Designing a minibinder against a DUF4920 protein

A phenylalanine, the second of an adjacent pair in an aromatic-rich loop, marked this site on the DUF4920 domain-containing protein from Pedobacter. Beside the loop ran a strand rich in valine and isoleucine. A structure prediction model supplied every structure and verdict here, and nothing was measured in an assay.

Target sequence: MKPAAQMEAAMGDKKTVDMKIEGKVVDVCKKKGCWMTLQMPNGDPMRVTFKDYAFFMPMDIVGKNVVLDGIAKKQTISVETLRHYAEDAKKSPEEVAKITDPKKELAFEAKGVVILDK

Starting 93-residue binder: MRIYARITPIDDDSAILQLILRSDDATLLVNYKVPNFPFTESDIERLAREAIREYPSLVSLLDIDGDAELAFSDGEFDVVDFSKGGTFRIIRQ

Backbone model:
Amino acid sequence: MKPAAQMEAAMGDKKTVDMKIEGKVVDVCKKKGCWMTLQMPNGDPMRVTFKDYAFFMPMDIVGKNVVLDGIAKKQTISVETLRHYAEDAKKSPEEVAKITDPKKELAFEAKGVVILDK
Amino acid sequence: MRIYARITPIDDDSAILQLILRSDDATLLVNYKVPNFPFTESDIERLAREAIREYPSLVSLLDIDGDAELAFSDGEFDVVDFSKGGTFRIIRQ
């Protein structure tokens, strides 16, 4: 189990790696709970999705620590997907329309999630 | 420990089953894509036992007493049909 901050180093040159990580939740999708983000030391928070597109959290988890079992990824996010994320984050139609280029980023697809209640 | 199951339909034929294993200190969530039909308590128990075996390191964070697999073989399940807006609760003996 590794801190999310060490995920990229642990991946090396690989594009996908099975991994267990821990991190602090920064944000959760406000519409359906379809994603969350984890705190990262040197950039934008890292997006986490659930396997099989199951996007509900039973409680407000912002600020809580989580442990994830799943797949660390280096991926390119399509314009369509980026616009979907912006809509879920309640961005204006004008802000959504400004999204015209794919984005390369670190991501994590969670198969199992533990929310720590400390 | 309490076990809840939430079923959310995707379409007429499939749904997402989320298993929610909650202790005093932590909550484990595991999702499965399943057929869109009513699950029995026996189905939920079987899936919960499979999740415990599949994610032993995550289950260890729940601070449950004894072997997680054995704990579920002796437990009772609270089963609620999510199509009617409920939650499952499982009582370990």

The binder's third strand paired with the target's backbone at Val113 and Ile115. Its second helix covered target Val67 and Val114, while its first two strands reached that phenylalanine, Phe56. Every swap below was made in the binder, and each design was compared with the incumbent, the best so far.

The first design was I16D+L29I. Binder Ile16 had rested on target Asp52 and Ala54, and Leu29 on target Pro58 and Ile115. The pair was predicted to be tolerated, with no real change, so the starting design remained the incumbent. Asp16 met target Tyr53, while Ile29 lay against Met57 and Pro58 and kept its backbone hydrogen bond to Val113. One branched hydrocarbon could apparently stand in for another.

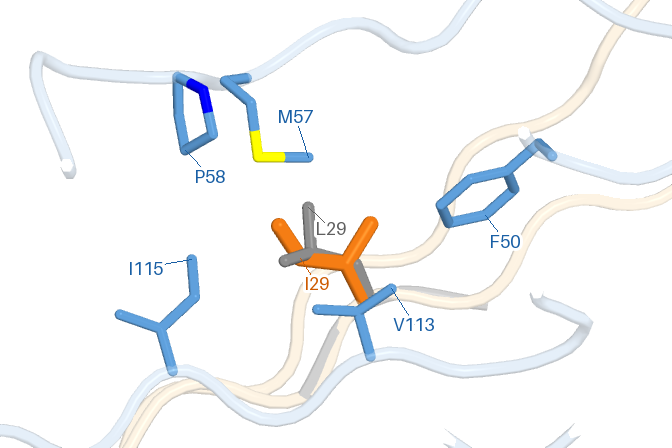
L29I near target Met57, Pro58 and Ile115, with the old side chain gray, the new one orange and target residues blue. Only one of the repeated predictions is pictured each time, with dashes for its possible hydrogen bonds; only those that persist from model to model count as bonds in the text.

In R6F+R22K+L29A+Y32H, binder Arg6 had leaned on target Phe56, Arg22 had grazed Met59 and Leu29 had covered Pro58 and Ile115; Tyr32 had no lasting partner. The prediction was severely damaging. Lys22 gained a salt bridge to target Asp117, but Phe6 only brushed Phe56, and Ala29 touched Phe55 instead of its former partners. The new charge pair probably could not repay the lost packing.

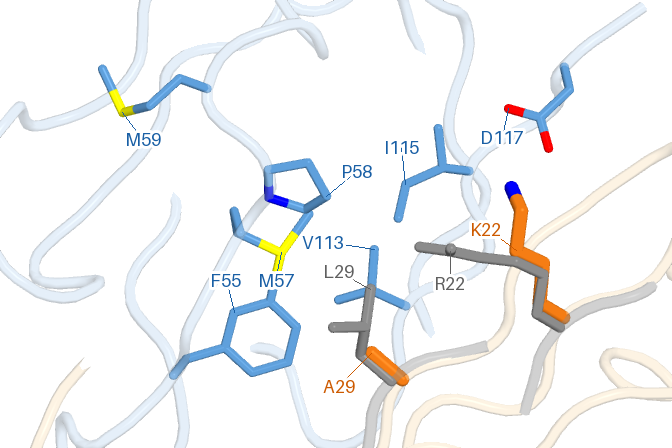
L29A and R22K with target Phe55, Pro58, Ile115 and Asp117.

I16T+L28E+K33R+L58M altered binder Ile16 and Lys33, both by target Asp52, along with Leu28 on target Val114 and Leu58 on Val67, Asp69, Gly112 and Val114. This was predicted to be highly damaging. The model could not place the binder reliably. Glu28 was a plausible cause, since a charge is costly to bury against valine.

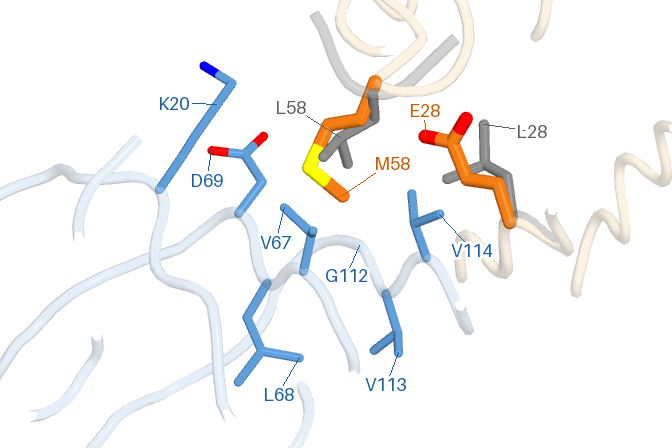
L58M and L28E with target Val67, Asp69, Gly112 and Val114.

Next came N31F+L58N. Binder Asn31 had hydrogen-bonded to the backbone of target Ala54, and Leu58 had sat over the target's Val67 and Val114. Heavy damage was predicted, and no dependable complex emerged. Either swap could have been responsible: phenylalanine has no side-chain donor for that bond, and asparagine is a polar cover for a greasy patch.

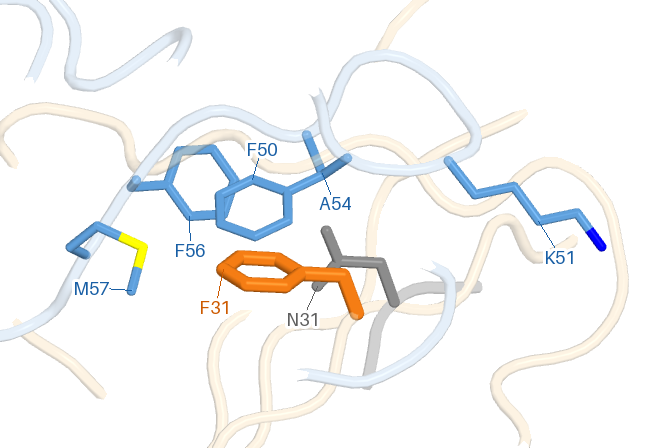
N31F, overlaid on the earlier pose, near target Phe50, Ala54 and Phe56.

R6K+D25N+L28I+L29K changed the binder's Arg6 on target Phe56, Asp25 at the backbone of Asp117, Leu28 on Val114, and Leu29 on Pro58 and Ile115. It was predicted to be very damaging, and the binder's position became uncertain. Lys29 seemed the likeliest problem, bringing a charge into nonpolar surroundings.

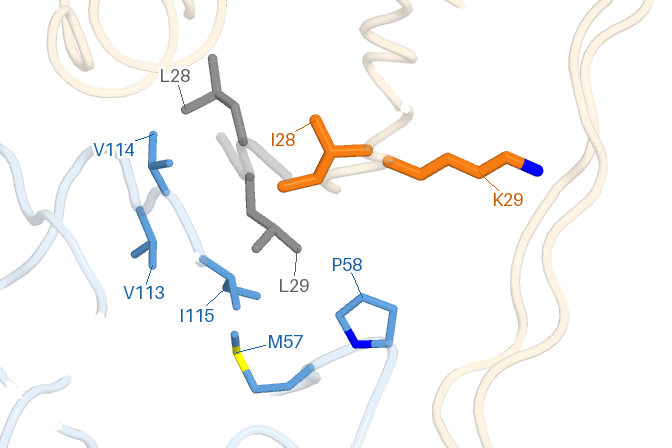
L29K and L28I, overlaid on the earlier pose, with target Pro58, Val114 and Ile115.

Before Q18E+D24S+N31S+Y32F, binder Gln18 and Asn31 had hydrogen-bonded to the target backbone at Phe56 and Ala54, respectively. Asp24 had skimmed target Asp117, and Tyr32 had made no regular contact. The model predicted a strongly damaging effect and found no convincing pose. Glutamate cannot donate a hydrogen bond as glutamine does, and serine is shorter than asparagine, so both links to the loop may have failed.

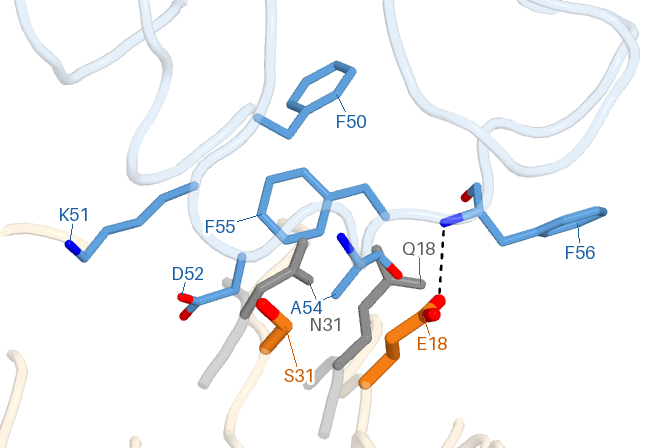
N31S and Q18E with target Ala54, Phe55 and Phe56.

D25E+A26I+L28N+Y32Q replaced binder Asp25, bonded to the backbone of target Asp117; Ala26, lightly touching Val114 through Asp117; Leu28, on Val114; and the unengaged Tyr32. The set was predicted to be badly damaging, with no trustworthy docking. Asn28 would have put a polar group against the valine, and Ile26 might have crowded the paired strands.

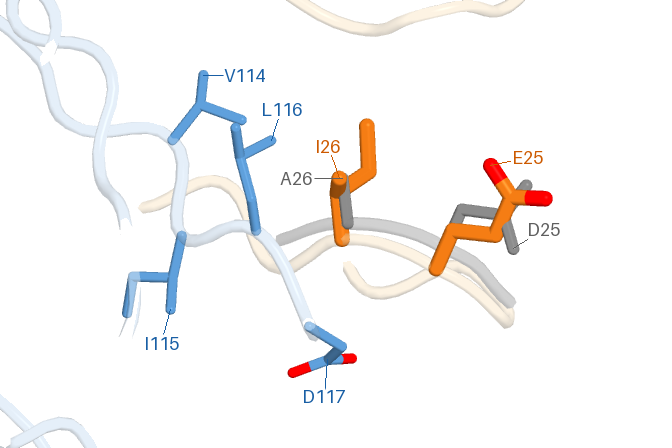
D25E and A26I along target Val114 to Asp117.

In S14V+D25N+K33R+Y55F, binder Ser14 had been free of the target, Asp25 had bonded to the backbone of target Asp117, Lys33 had met Asp52, and Tyr55 had lain on Asp69 and Lys111. The combination was predicted to be advantageous and became the incumbent. Asn25 kept the backbone bond while removing a negative charge beside target Asp117, and binder Phe55 extended its packing to target Gly112. Either could have helped, though neither was tested alone. Val14 made no steady contact, and Arg33 only grazed target Asp52.

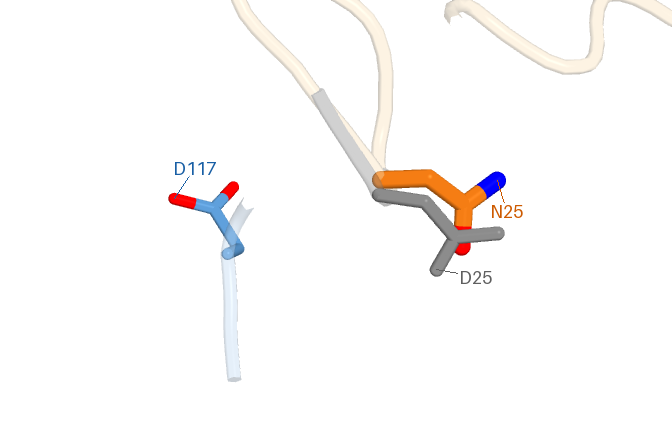
D25N beside target Asp117.

I16T+N25T+S57L+F82A followed. In the incumbent, binder Ile16 touched target Ala54, Asn25 paired with Asp117, Ser57 lay on Lys20 and Phe82 brushed Phe56. These swaps were predicted to be tolerated, leaving the incumbent in place. Thr25 preserved the backbone bond and Leu57 additionally reached target Met1, while Thr16 only skimmed Asp52 and Ala82 lost contact. These positions seemed to allow some latitude.

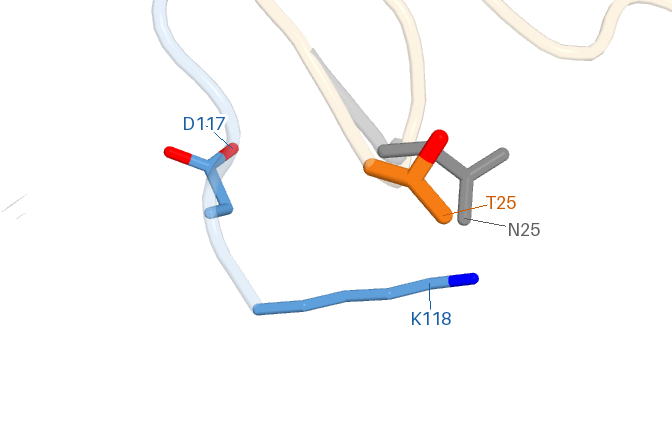
N25T with target Asp117 and Lys118.

With A26L+N31S, the binder gave up Ala26, which packed against target Leu116, and Asn31, which touched Phe50 and bonded to the backbone of Ala54. The pair was predicted to be severely damaging. No reliable pose remained. Leucine may have been too bulky beside the strand pairing, or serine too short to reach the loop.

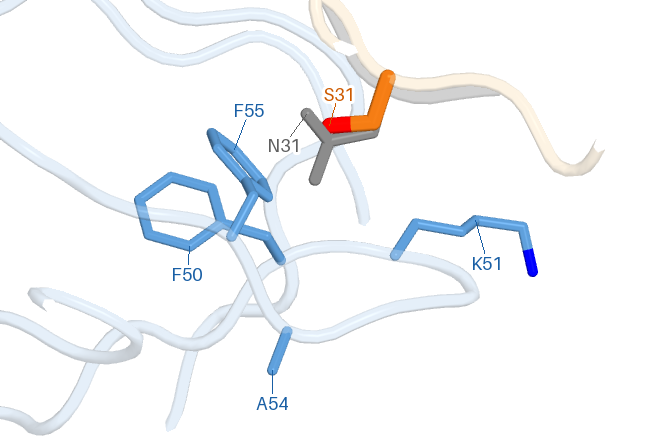
N31S near target Phe50, Lys51, Ala54 and Phe55.

R6V+R22W+L29Y+L61W changed binder Arg6 on target Phe56, Arg22 near Pro58 and Met59, Leu29 on Met57 and Ile115, and Leu61 on Met1, Val67 and Val114. The predicted effect was damaging. Val6 and Trp22 made no stable contact, while Tyr29 met target Phe55, Pro58 and Ile115. Trp61 reached target Leu116, but binder Ala26 lost that residue and binder Phe55 lost target Gly112. The large rings may have displaced existing packing.

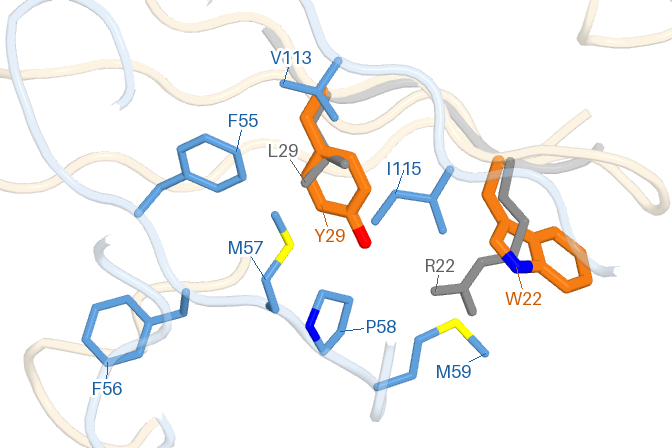
L29Y and R22W with target Phe55, Pro58, Met59 and Ile115.

In R6K+L28F+F55M+F82Y, binder Arg6 and, faintly, Phe82 had touched target Phe56. Leu28 had covered target Val114, and binder Phe55 had rested on target Asp69, Lys111 and Gly112. This design was also predicted to be damaging. Phe28 added target Gly112 and Met55 kept the same partners, but neither Lys6 nor Tyr82 held Phe56. Uncovering that ring was one possible explanation.

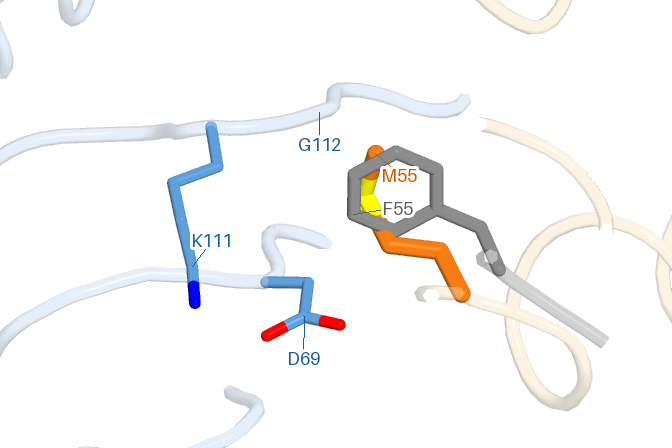
F55M against target Asp69, Lys111 and Gly112.

Q18E+A26G+F55H+S57L involved binder Gln18, now grazing target Phe55 and Phe56, and Ala26 on target Leu116. It also replaced binder Phe55, on target Asp69, Lys111 and Gly112, and Ser57, on Lys20. The model predicted it to be highly damaging. His55 hydrogen-bonded to target Asp69 but lost Gly112, Glu18 shifted to Tyr53, and Gly26 barely reached Leu116. Leu57, which again added target Met1, had been tolerated earlier, so suspicion fell on the other swaps.

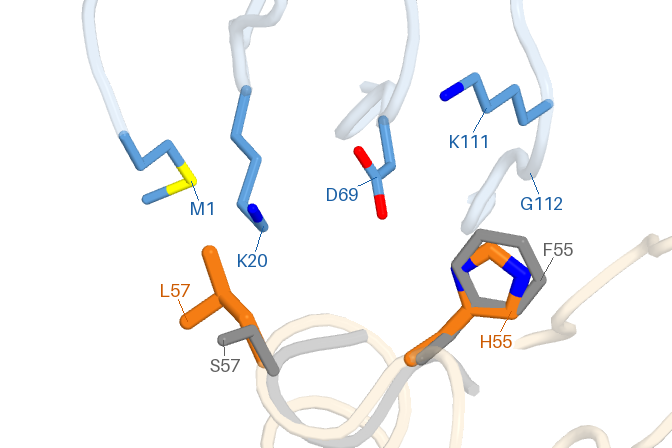
F55H and S57L with target Met1, Lys20, Asp69 and Lys111.

L28F+L29M changed neighbors on the binder's third strand, where Leu28 had packed on target Val114 and Leu29 on Met57 and Ile115. Predicted to be advantageous, it became the new incumbent. Phe28 stayed on Val114, while Met29 spread across target Phe55, Met57, Pro58, Val113 and Ile115. Binder Gln18 and Asn31 now packed on target Phe55, and Asn31 gained a bond to the backbone of Tyr53. Flexible methionine probably fitted the space between loop and strand, though Phe28 may have shared the credit.

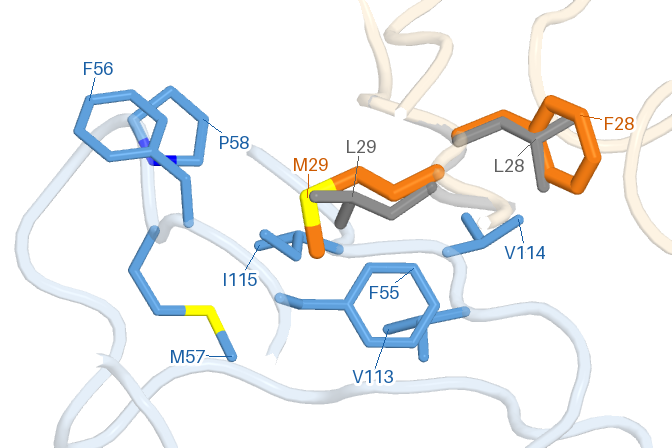
L29M and L28F with target Phe55, Met57, Pro58 and Val113 to Ile115.

I16V+N31A shortened binder Ile16, then on target Tyr53, and Asn31, which bonded to the backbone of Tyr53 and Ala54. The result was predicted to be damaging. Val16 moved to target Ala54, and Ala31 still touched target Phe55 but made neither bond. Binder Gln18, Ala26 and Met29 also lost some packing. Since position 16 had accepted other residues, the missing amide was the likelier cause.

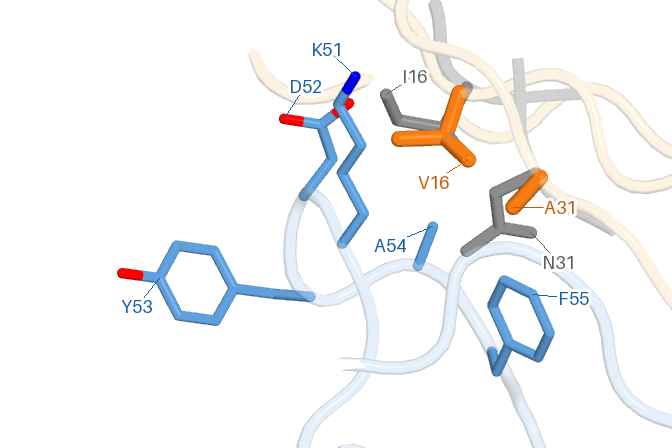
N31A and I16V along target Lys51 to Phe55.

R22V+F28P+M29L+F55Y replaced binder Arg22, near target Met59 and Asp117; Phe28, on Val114; Met29, between the target's loop and strand; and Phe55, on Asp69, Lys111 and Gly112. It was predicted to be extremely damaging, and the model settled on no credible complex. Leu29 and Tyr55 had both served in the starting binder, which pointed toward Pro28. Proline lacks a backbone NH and readily distorts a strand.

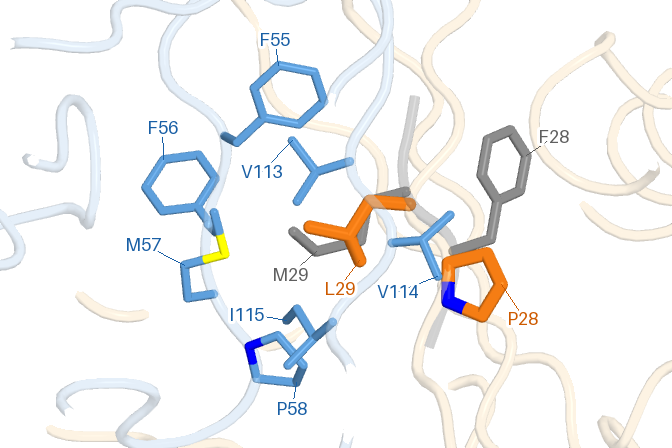
M29L and F28P with target Met57, Pro58 and Val113 to Ile115.

The best design overall was therefore the one that added L28F+L29M to S14V+D25N+K33R+Y55F. It was predicted to improve on the start, with a confidently modelled interface.

Final sequence: MRIYARITPIDDDVAILQLILRSDNATFMVNYRVPNFPFTESDIERLAREAIREFPSLVSLLDIDGDAELAFSDGEFDVVDFSKGGTFRIIRQ

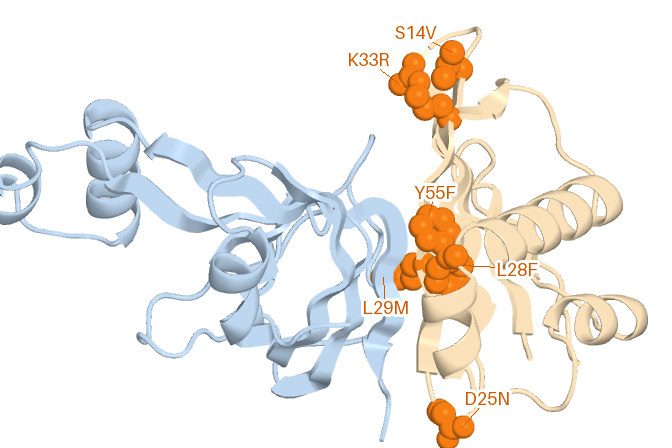
The final complex, with the target pale blue, the binder pale orange and side chains that differ from the start as orange spheres.

The predictions favored a binder whose backbone at positions 25, 27 and 29 paired with target Asp117, Ile115 and Val113. They favored nonpolar side chains around that pairing: methionine at 29 between loop and strand, phenylalanine at 28 on Val114, a small alanine at 26, and leucines at 58 and 61 over Val67 and Val114. A neutral residue suited binder position 25, and phenylalanine suited 55. At the target's aromatic loop, the preferred binder residues were Asn31 and Gln18 for backbone hydrogen bonds and Arg6 against Phe56, while positions 16 and 57 were more forgiving.

Because swaps always came in groups, the warnings remained inferences. The predictions argued against polar or charged side chains at binder positions 28, 29 and 58, proline in the pairing strand, bulk at 26, and loss of the amides at 18 and 31. They also discouraged trading nonpolar packing for a new salt bridge or hydrogen bond.